Engineer: The target is a phage tail assembly protein from Novosphingobium, possibly just one domain of it.

Target sequence: MSRIFATHSLKYPLVRETRDAEGNEREEELKPAGFSVILRRPRGKDMRIMDRFEGQEIGGSIALIARISNLTEEETELLDAEDLGELGNVLGGSAAAGRGIGLTA

Starting binder: SNLTPAEDGYAFFQALLLILFVISLKIQLARVAGTGGAERRELERKFRDALRRIYGYMAVLSPRNRRRAERALREVL

Predicted starting complex, target first:
């Protein structure tokens, strides 16, 4: 059972682009605006996922977020960039961690 | 310079999370380019603060993870 570490309410709907039979672009809503993304505290084994992403660290960060959240990897990759950044801010930017600078340690 | 491997991994992830935030801030700055200056100035302040924090983490990371964070940051700046 995972402890909730942080939550974030999506500002924008999470959408997937598809093509219809005529080749027209369509959008499918996978999650509505306001959907609560729930994140647990990452563990050491979660952090090992980064070993597979050397040279692709942004992609690795997205994969790690997906691993600790209630979103799939596809959904995490499709987030509006503002929502993705806010997830990064919430995880790294909680009262202690997000404002924290490793330098004080 | 003396983080354990676990501490180094955590500091590295924190740096990457802030780099994702930098991406978001750049997009937000582009979205407000034609609006009032107070919002833009606050976003610029957050941007500078995020960069300062990222460089702070880089200073204590292992050489491998520092290079990875530097590459990631360069890709988004």
């Amino acid at each position: 059972m995972s402890r909730i570490f942080a939550t974030h309410s999506l500002k924008y709907p999470l959408v997937r682009e598809t093509r219809d039979a005529e080749g027209n672009e369509r959008e499918e809503e996978l999650k509505p605006a306001g959907f609560s993304v729930i994140l647990r505290r990452p563990r050491g084994k979660d952090m090992r996922i980064m070993d597979r992403f050397e040279g692709q660290e942004i992609g690795g960060s997205i994969a790690l977020i997906a691993r600790i959240s209630n979103l799939t990897e596809e959904e995490t990759e499709l987030l509006d960039a503002e929502d993705l950044g806010e997830l990064g801010n919430v995880l790294g930017g909680s009262a202690a961690a997000g404002r924290g600078i490793g330098l004080t340690a | 310079s003396n983080l354990t491997p676990a501490e180094d991994g955590y500091a590295f992830f924190q740096a990457l999370l802030l780099i994702l935030f930098v991406i978001s801030l750049k997009i937000q700055l582009a979205r407000v380019a034609g609006t009032g200056g107070a919002e833009r100035r606050e976003l610029e302040r957050k941007f500078r603060d995020a960069l300062r924090r990222i460089y702070g983490y880089m200073a204590v990371l292992s050489p491998r993870n520092r290079r990875r964070a530097e590459r990631a940051l360069r890709e988004v700046l």

Analyst: All structures and binding effects here are computed estimates that only experiments could confirm.

Engineer: Could replacing the binder's S with L at position 24 and R with Y at position 31 tighten its predicted hold?

Analyst: No, the predicted hold is far looser. On the binder's first helix, S24 lies against target G85, and R31 forms salt bridges with target D80 and E82. The variant has no reliable bound structure, so either the added bulk or the lost charge could be responsible.

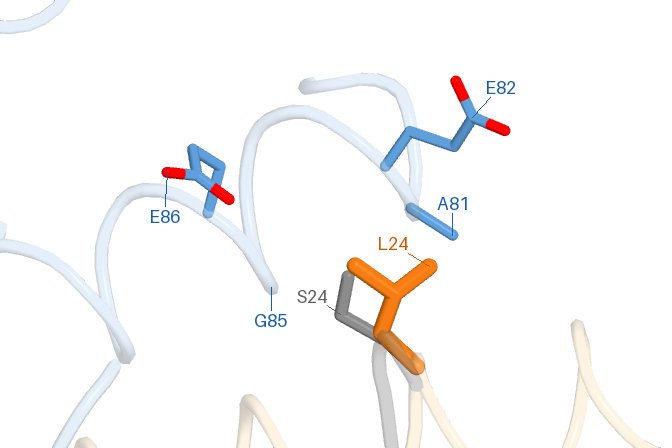
S to L at position 24 near target A81, E82, G85 and E86, with the old side chain gray, the new one orange and target residues blue. Here and below, any dashes link polar atoms that lie close in one sampled model; the description keeps to bonds found in a majority of the models.

Engineer: Following L to R at position 18 and E to D at position 75, how does the binder compare with the incumbent, our best so far?

Analyst: It is predicted to bind far worse. Binder L18 has no consistent target contact, and E75, on the third helix, only grazes target G55. Those contacts don't explain why the variant fails to settle on the target.

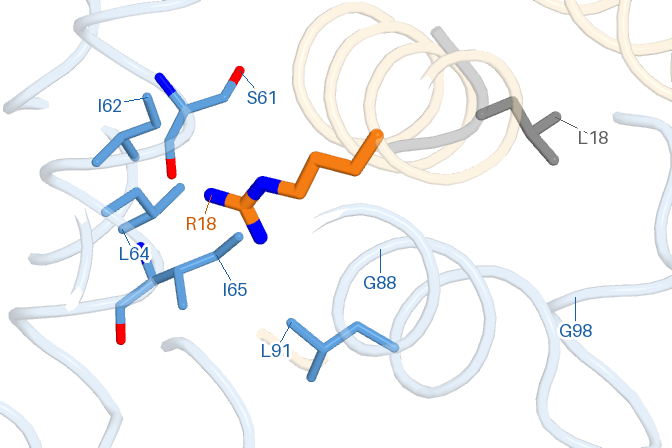
L to R at position 18, overlaid on the earlier pose, with target I65, G88 and L91.

Engineer: What is the net effect of F to R at position 12 and R to A at position 31?

Analyst: A large predicted loss. Binder F12 rests on target M50, a hydrophobic pairing that charged arginine would imitate poorly, and alanine cannot make R31's salt bridges. Either may matter, but the variant's placement is too uncertain to tell.

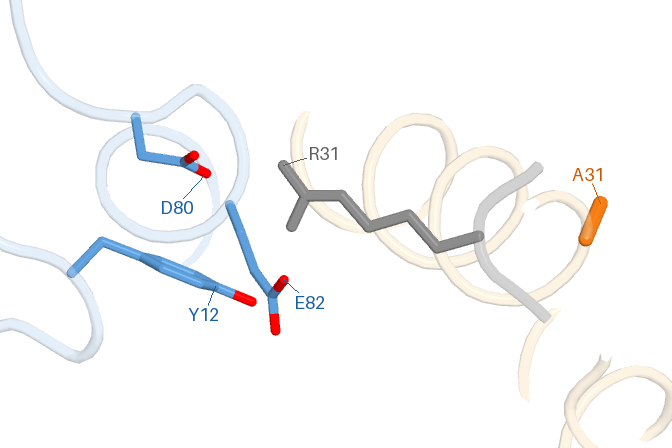
R to A at position 31, overlaid on the earlier pose, with target D80 and E82.

Engineer: Are F to W at position 12 and S to D at position 24 an improvement?

Analyst: No, a long step backward in predicted binding, with no dependable pose. Tryptophan may be too large beside target M50, while aspartate would bring negative charge near target E82 and E86.

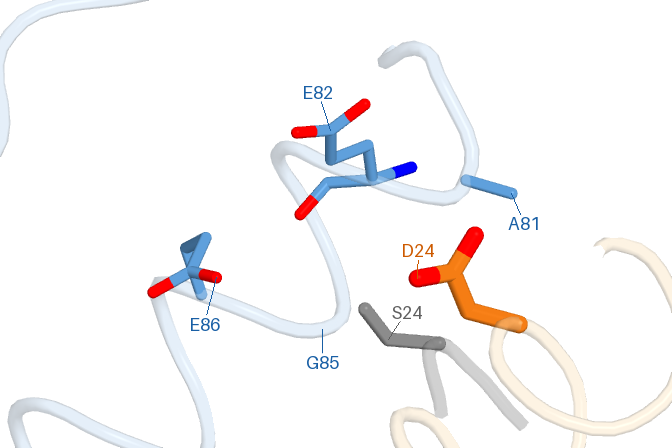
S to D at position 24, with target A81, E82, G85 and E86.

Engineer: Could F to M at position 12 and R to Q at position 53 give a tighter hold?

Analyst: No, the modelled hold is much looser, and the binder's position is again unclear. R53, on its second helix, has no lasting target contact here. Every replacement of F12 so far accompanies a lost pose, hinting that its ring suits target M50, though none comes alone. The starting design remains the incumbent.

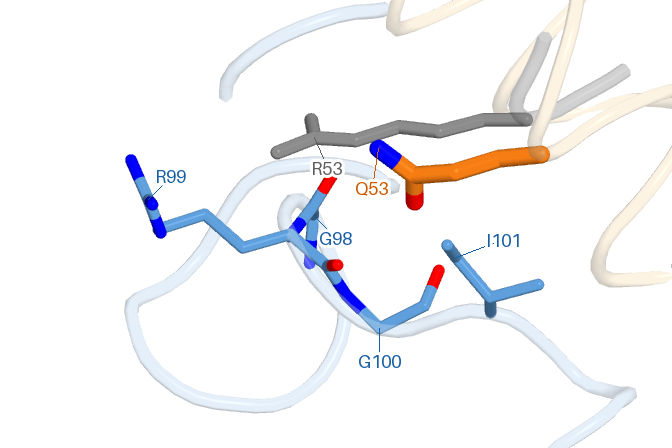
R to Q at position 53, overlaid on the earlier pose, with target G98, R99, G100 and I101.

Engineer: How does the binder compare after F to Q at position 13 and L to A at position 17?

Analyst: It is predicted to bind far better and becomes the incumbent, carrying both replacements. Binder F13 touches target P42, M47 and L64, whereas Q13 touches L64 and L91. Binder A17 keeps L17's contacts with target G88 and L91 but gives up I65 and G92. Elsewhere, binder L3 reaches target I101, I19 takes over I58 from L20, and L20 meets I62. Smaller side chains may let the first helix seat more comfortably, though neither replacement can take the credit alone.

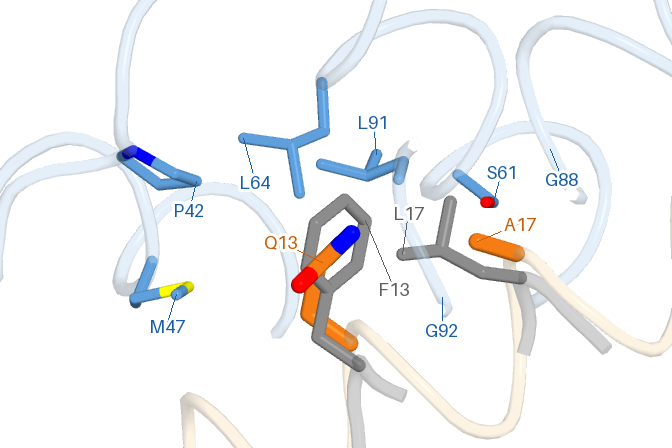
F to Q at position 13 and L to A at position 17, with target M47, L64, G88 and L91.

Engineer: What is the net effect of R to H at position 53 and R to E at position 68?

Analyst: A large loss in computed binding. In the incumbent, binder R53 hydrogen-bonds to target N89, while H53 only brushes L103. Binder R68, on the third helix, bonds to target M50's backbone, lies along E54 and forms a salt bridge with E57. E68 instead sets a negative charge beside E57, so repulsion is a plausible contributor.

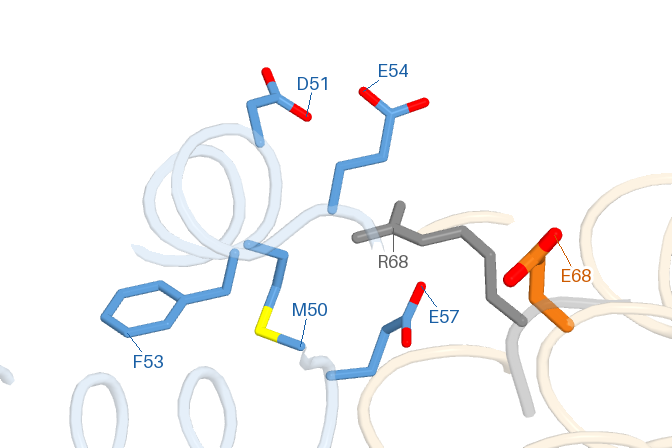
R to E at position 68, with target M50, E54 and E57.

Engineer: Do Q to L at position 13 and L to F at position 20 improve on the incumbent?

Analyst: No, they are a big predicted step backward. Binder L13 trades target L91 for P42 and M47, keeping L64. Binder F20 adds target I58, I65 and L84 to leucine's S61 and I62, but neighboring I19 loses I58. The ring may prop the helix out of position despite touching more of the target.

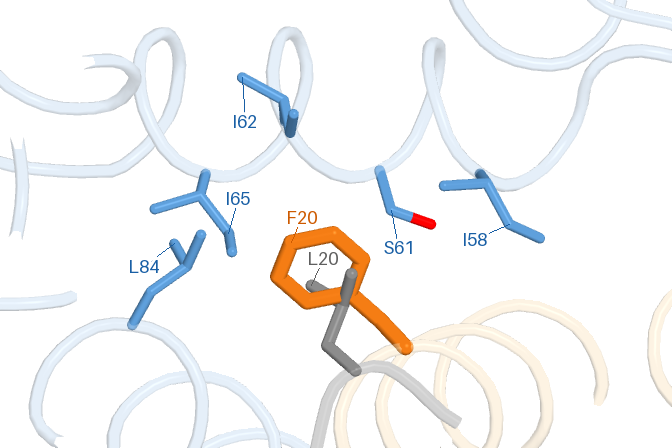
L to F at position 20, with target I58, S61, I62, I65 and L84.

Engineer: Could L to Y at position 3 and A to N at position 17 tighten the hold?

Analyst: No, the expected hold is looser. In the binder's opening loop, Y3 gives up target I101 and only skims L103 and T104. Binder N17 still meets target G88 and L91, but Q13 loses L91 and Y10 loses P42. A larger, polar amide may fit poorly where alanine's methyl group suffices.

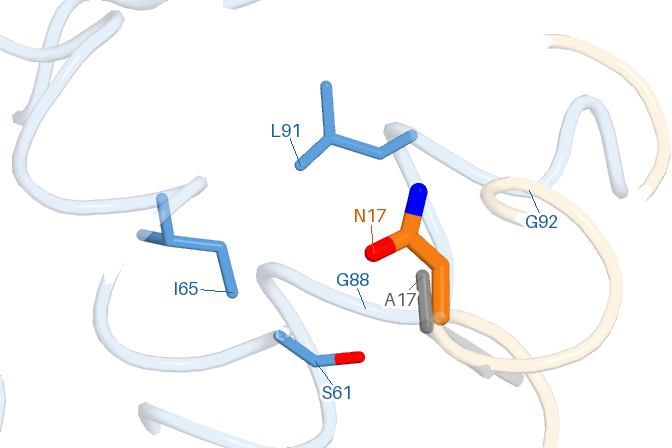
A to N at position 17, with target I65, G88 and L91.

Engineer: How does the binder fare with L to F at position 20 and A to R at position 72?

Analyst: Far worse in the predictions. On the third helix, A72 scarcely reaches target E57, while R72 forms a salt bridge with it. However, binder R68 loses its bond to target M50. F20 again spreads onto target I58 and L84 as binder I19 loses I58. That repeat makes the ring a suspect, although it is never tested alone.

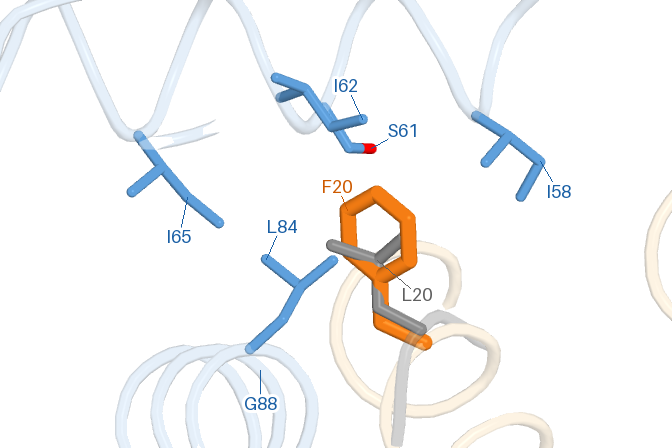
L to F at position 20, with target I58, S61, I62 and L84.

Engineer: What is the net effect of F to N at position 21 and S to K at position 24?

Analyst: A net loss in predicted binding. Binder F21 covers target G85 and N89, while N21 keeps only N89. Binder K24 swaps serine's hydrogen bond to target A81's backbone for contact with G85 and a salt bridge to E86. Further along, binder Y10, Q13 and Q14 lose contacts. Glycine leaves a flat surface suited to a ring, and the new charge pair may not make up for its removal.

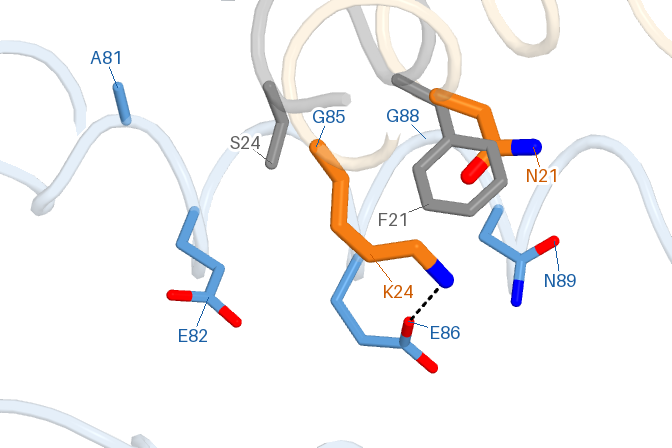
F to N at position 21 and S to K at position 24, with target A81, G85, E86 and N89.

Engineer: Is the variant with L to Q at position 18 and A to Y at position 72 an improvement?

Analyst: No, it is a major computed setback. Binder L18 sits against target G92 in the incumbent, and Q18 hardly reaches it. Binder Y72 presses on target E57 and I58, while I19 loses I58 and L20 loses I62. Lost hydrophobic packing at 18 or crowding at 72 could each unseat the first helix.

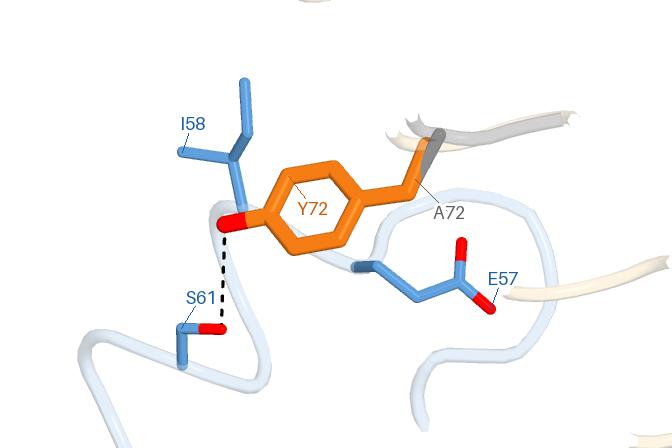
A to Y at position 72, with target E57, I58 and S61.

Engineer: Could F to S at position 21 and R to K at position 64 give a firmer hold?

Analyst: No, a much weaker one is predicted. Binder S21 keeps target N89 but leaves G85, as asparagine does. On the third helix, K64 retains the positive charge yet loses R64's salt bridge with target E54, perhaps because lysine is shorter. Both losses may count.

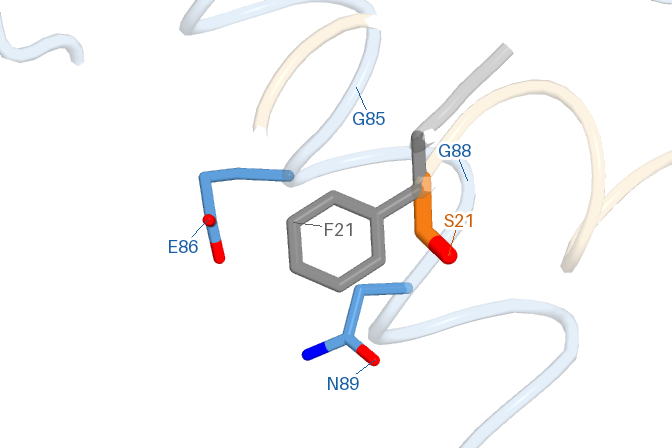
F to S at position 21, with target G85 and N89.

Engineer: Following Y to F at position 10 and Q to F at position 13, how does the binder compare?

Analyst: It is predicted to bind better, and both replacements enter the incumbent. Binder F10 loses tyrosine's hydrogen bond to target R41 and its M47 contact, but still lies against R41 and P42 and gains F5. Binder F13 extends beyond target L64 and L91 to P42, M47, S61, I65 and I68, while Q14 gains a bond to L91's backbone. F13 reaches further into this largely hydrophobic pocket than in the starting design, perhaps because A17 leaves it room. Its share of the gain can't be separated from F10's.

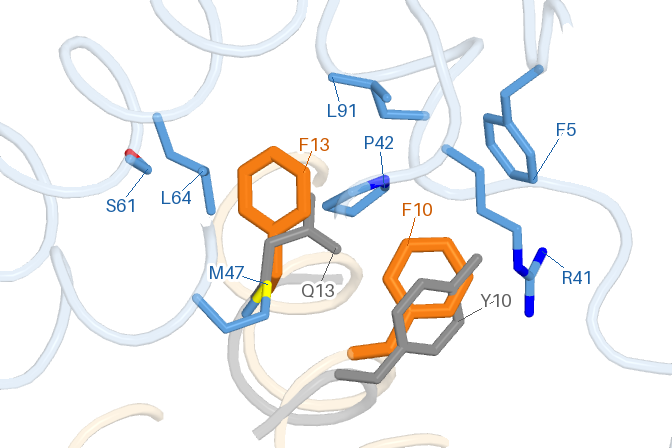
Y to F at position 10 and Q to F at position 13, with target F5, R41, P42, M47, L64 and L91.

Engineer: What is the net effect of G to A at position 9 and Y to L at position 57?

Analyst: Essentially none in the predictions, so neither is kept. Binder A9 firms up a faint contact with target M47. On the second helix, L57 loses tyrosine's bond to target G92's backbone and its contact with L103. The effects may be small or may cancel.

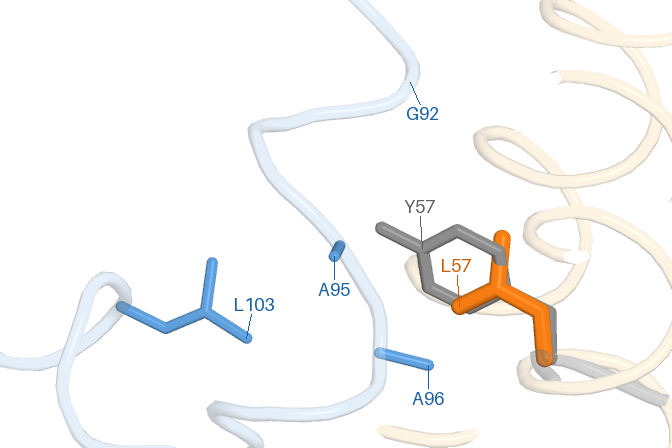
Y to L at position 57, with target G92 and L103.

Engineer: Do I to V at position 19 and R to E at position 53 make an improvement?

Analyst: No, predicted binding is on par, and the incumbent stays. The binder's shorter V19 almost loses target I58. Binder E53 gives up arginine's hydrogen bonds to target N89 and G93, but lies against G93 and bonds to S94's backbone. This stretch of the target seems to accommodate either charge.

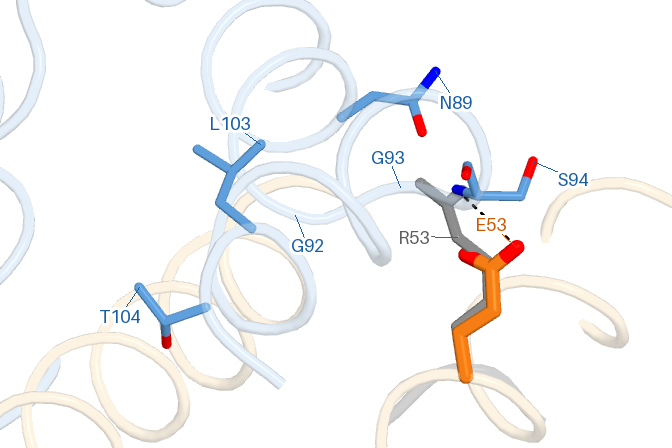
R to E at position 53, with target N89, G93 and S94.

Engineer: Could A to Q at position 17 and R to H at position 68 tighten the hold?

Analyst: No, the modelled hold loosens. Binder Q17 adds target I65 to its G88 and L91 contacts, while F13 loses I65 and S61, suggesting that they compete for space. Binder H68 hydrogen-bonds to target E57, but lacks arginine's salt bridge and its bond to M50. Either replacement could account for the decline.

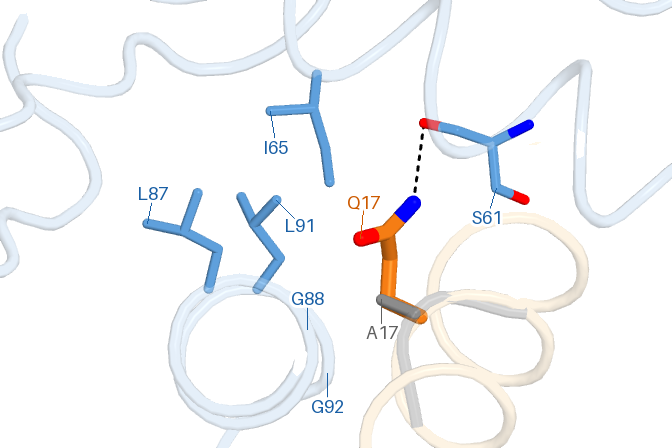
A to Q at position 17, with target S61, I65, G88 and L91.

Engineer: How does the binder compare after N to F at position 2 and R to K at position 31?

Analyst: It is expected to bind comparably, and neither is carried forward. Binder position 2 makes no regular target contact with either side chain. K31 loses R31's salt bridge with target E82, so that pairing looks dispensable in this incumbent.

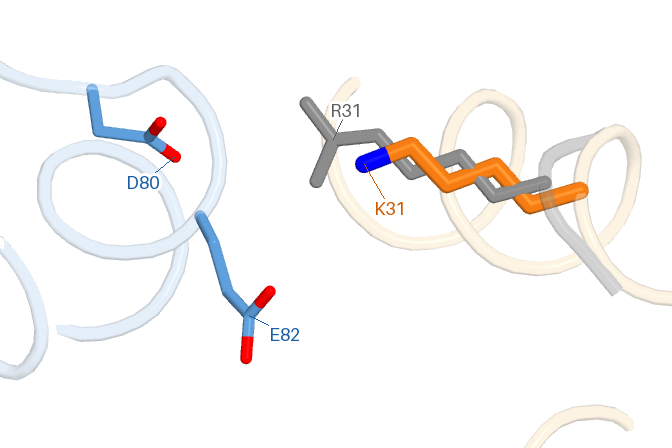
R to K at position 31, with target D80 and E82.

Engineer: What is the net effect of Q to N at position 28 and R to T at position 53?

Analyst: No appreciable predicted effect, so the incumbent stands. Binder N28 largely withdraws from target E82, and T53 loses the hydrogen bonds to target N89 and G93. Binder S24 also loses its bond to target A81, while L20 gains L84. These polar contacts appear to contribute little.

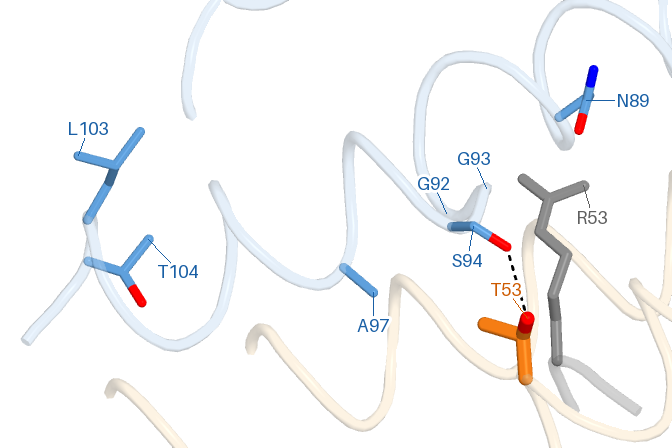
R to T at position 53, with target N89, G92, G93 and S94.

Engineer: Which design comes out best overall?

Analyst: The one from round fourteen, with a confidently modelled interface and far better predicted binding than the start. With F13 restored, it differs only by Y to F at position 10 and L to A at position 17.

Final binder: SNLTPAEDGFAFFQALALILFVISLKIQLARVAGTGGAERRELERKFRDALRRIYGYMAVLSPRNRRRAERALREVL

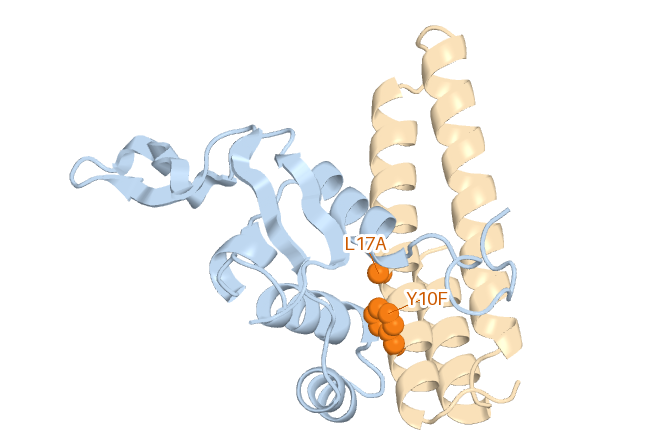
The final complex, with the target pale blue, the binder pale orange and side chains that differ from the start as orange spheres.

Engineer: What does this target want from a binder?

Analyst: The predictions favor a hydrophobic first helix with carefully matched side-chain sizes, though paired replacements leave individual contributions uncertain. They favor phenylalanine at binder position 10 against target F5, R41 and P42, and at 13 in the pocket around M47, L64, I65 and L91. Position 17 does best as a small alanine facing target G88 and L91. The favored design also has L18 against target G92, L20 against I58 and I62, F21 over G85 and N89, and a small serine at 24. F12 is worth retaining, although its support comes only from the starting design.

On the third helix, the predictions favor arginines at 64 and 68, opposite the target's acidic E54 and E57. Binder positions 2, 9, 19, 28, 31, 53 and 57 tolerate at least some change in the final design. The predictions argue against larger residues at 17, a ring at 20, polar residues at 18 or 21, negative charge at 68 and bulk at 72, even where these add contacts of their own.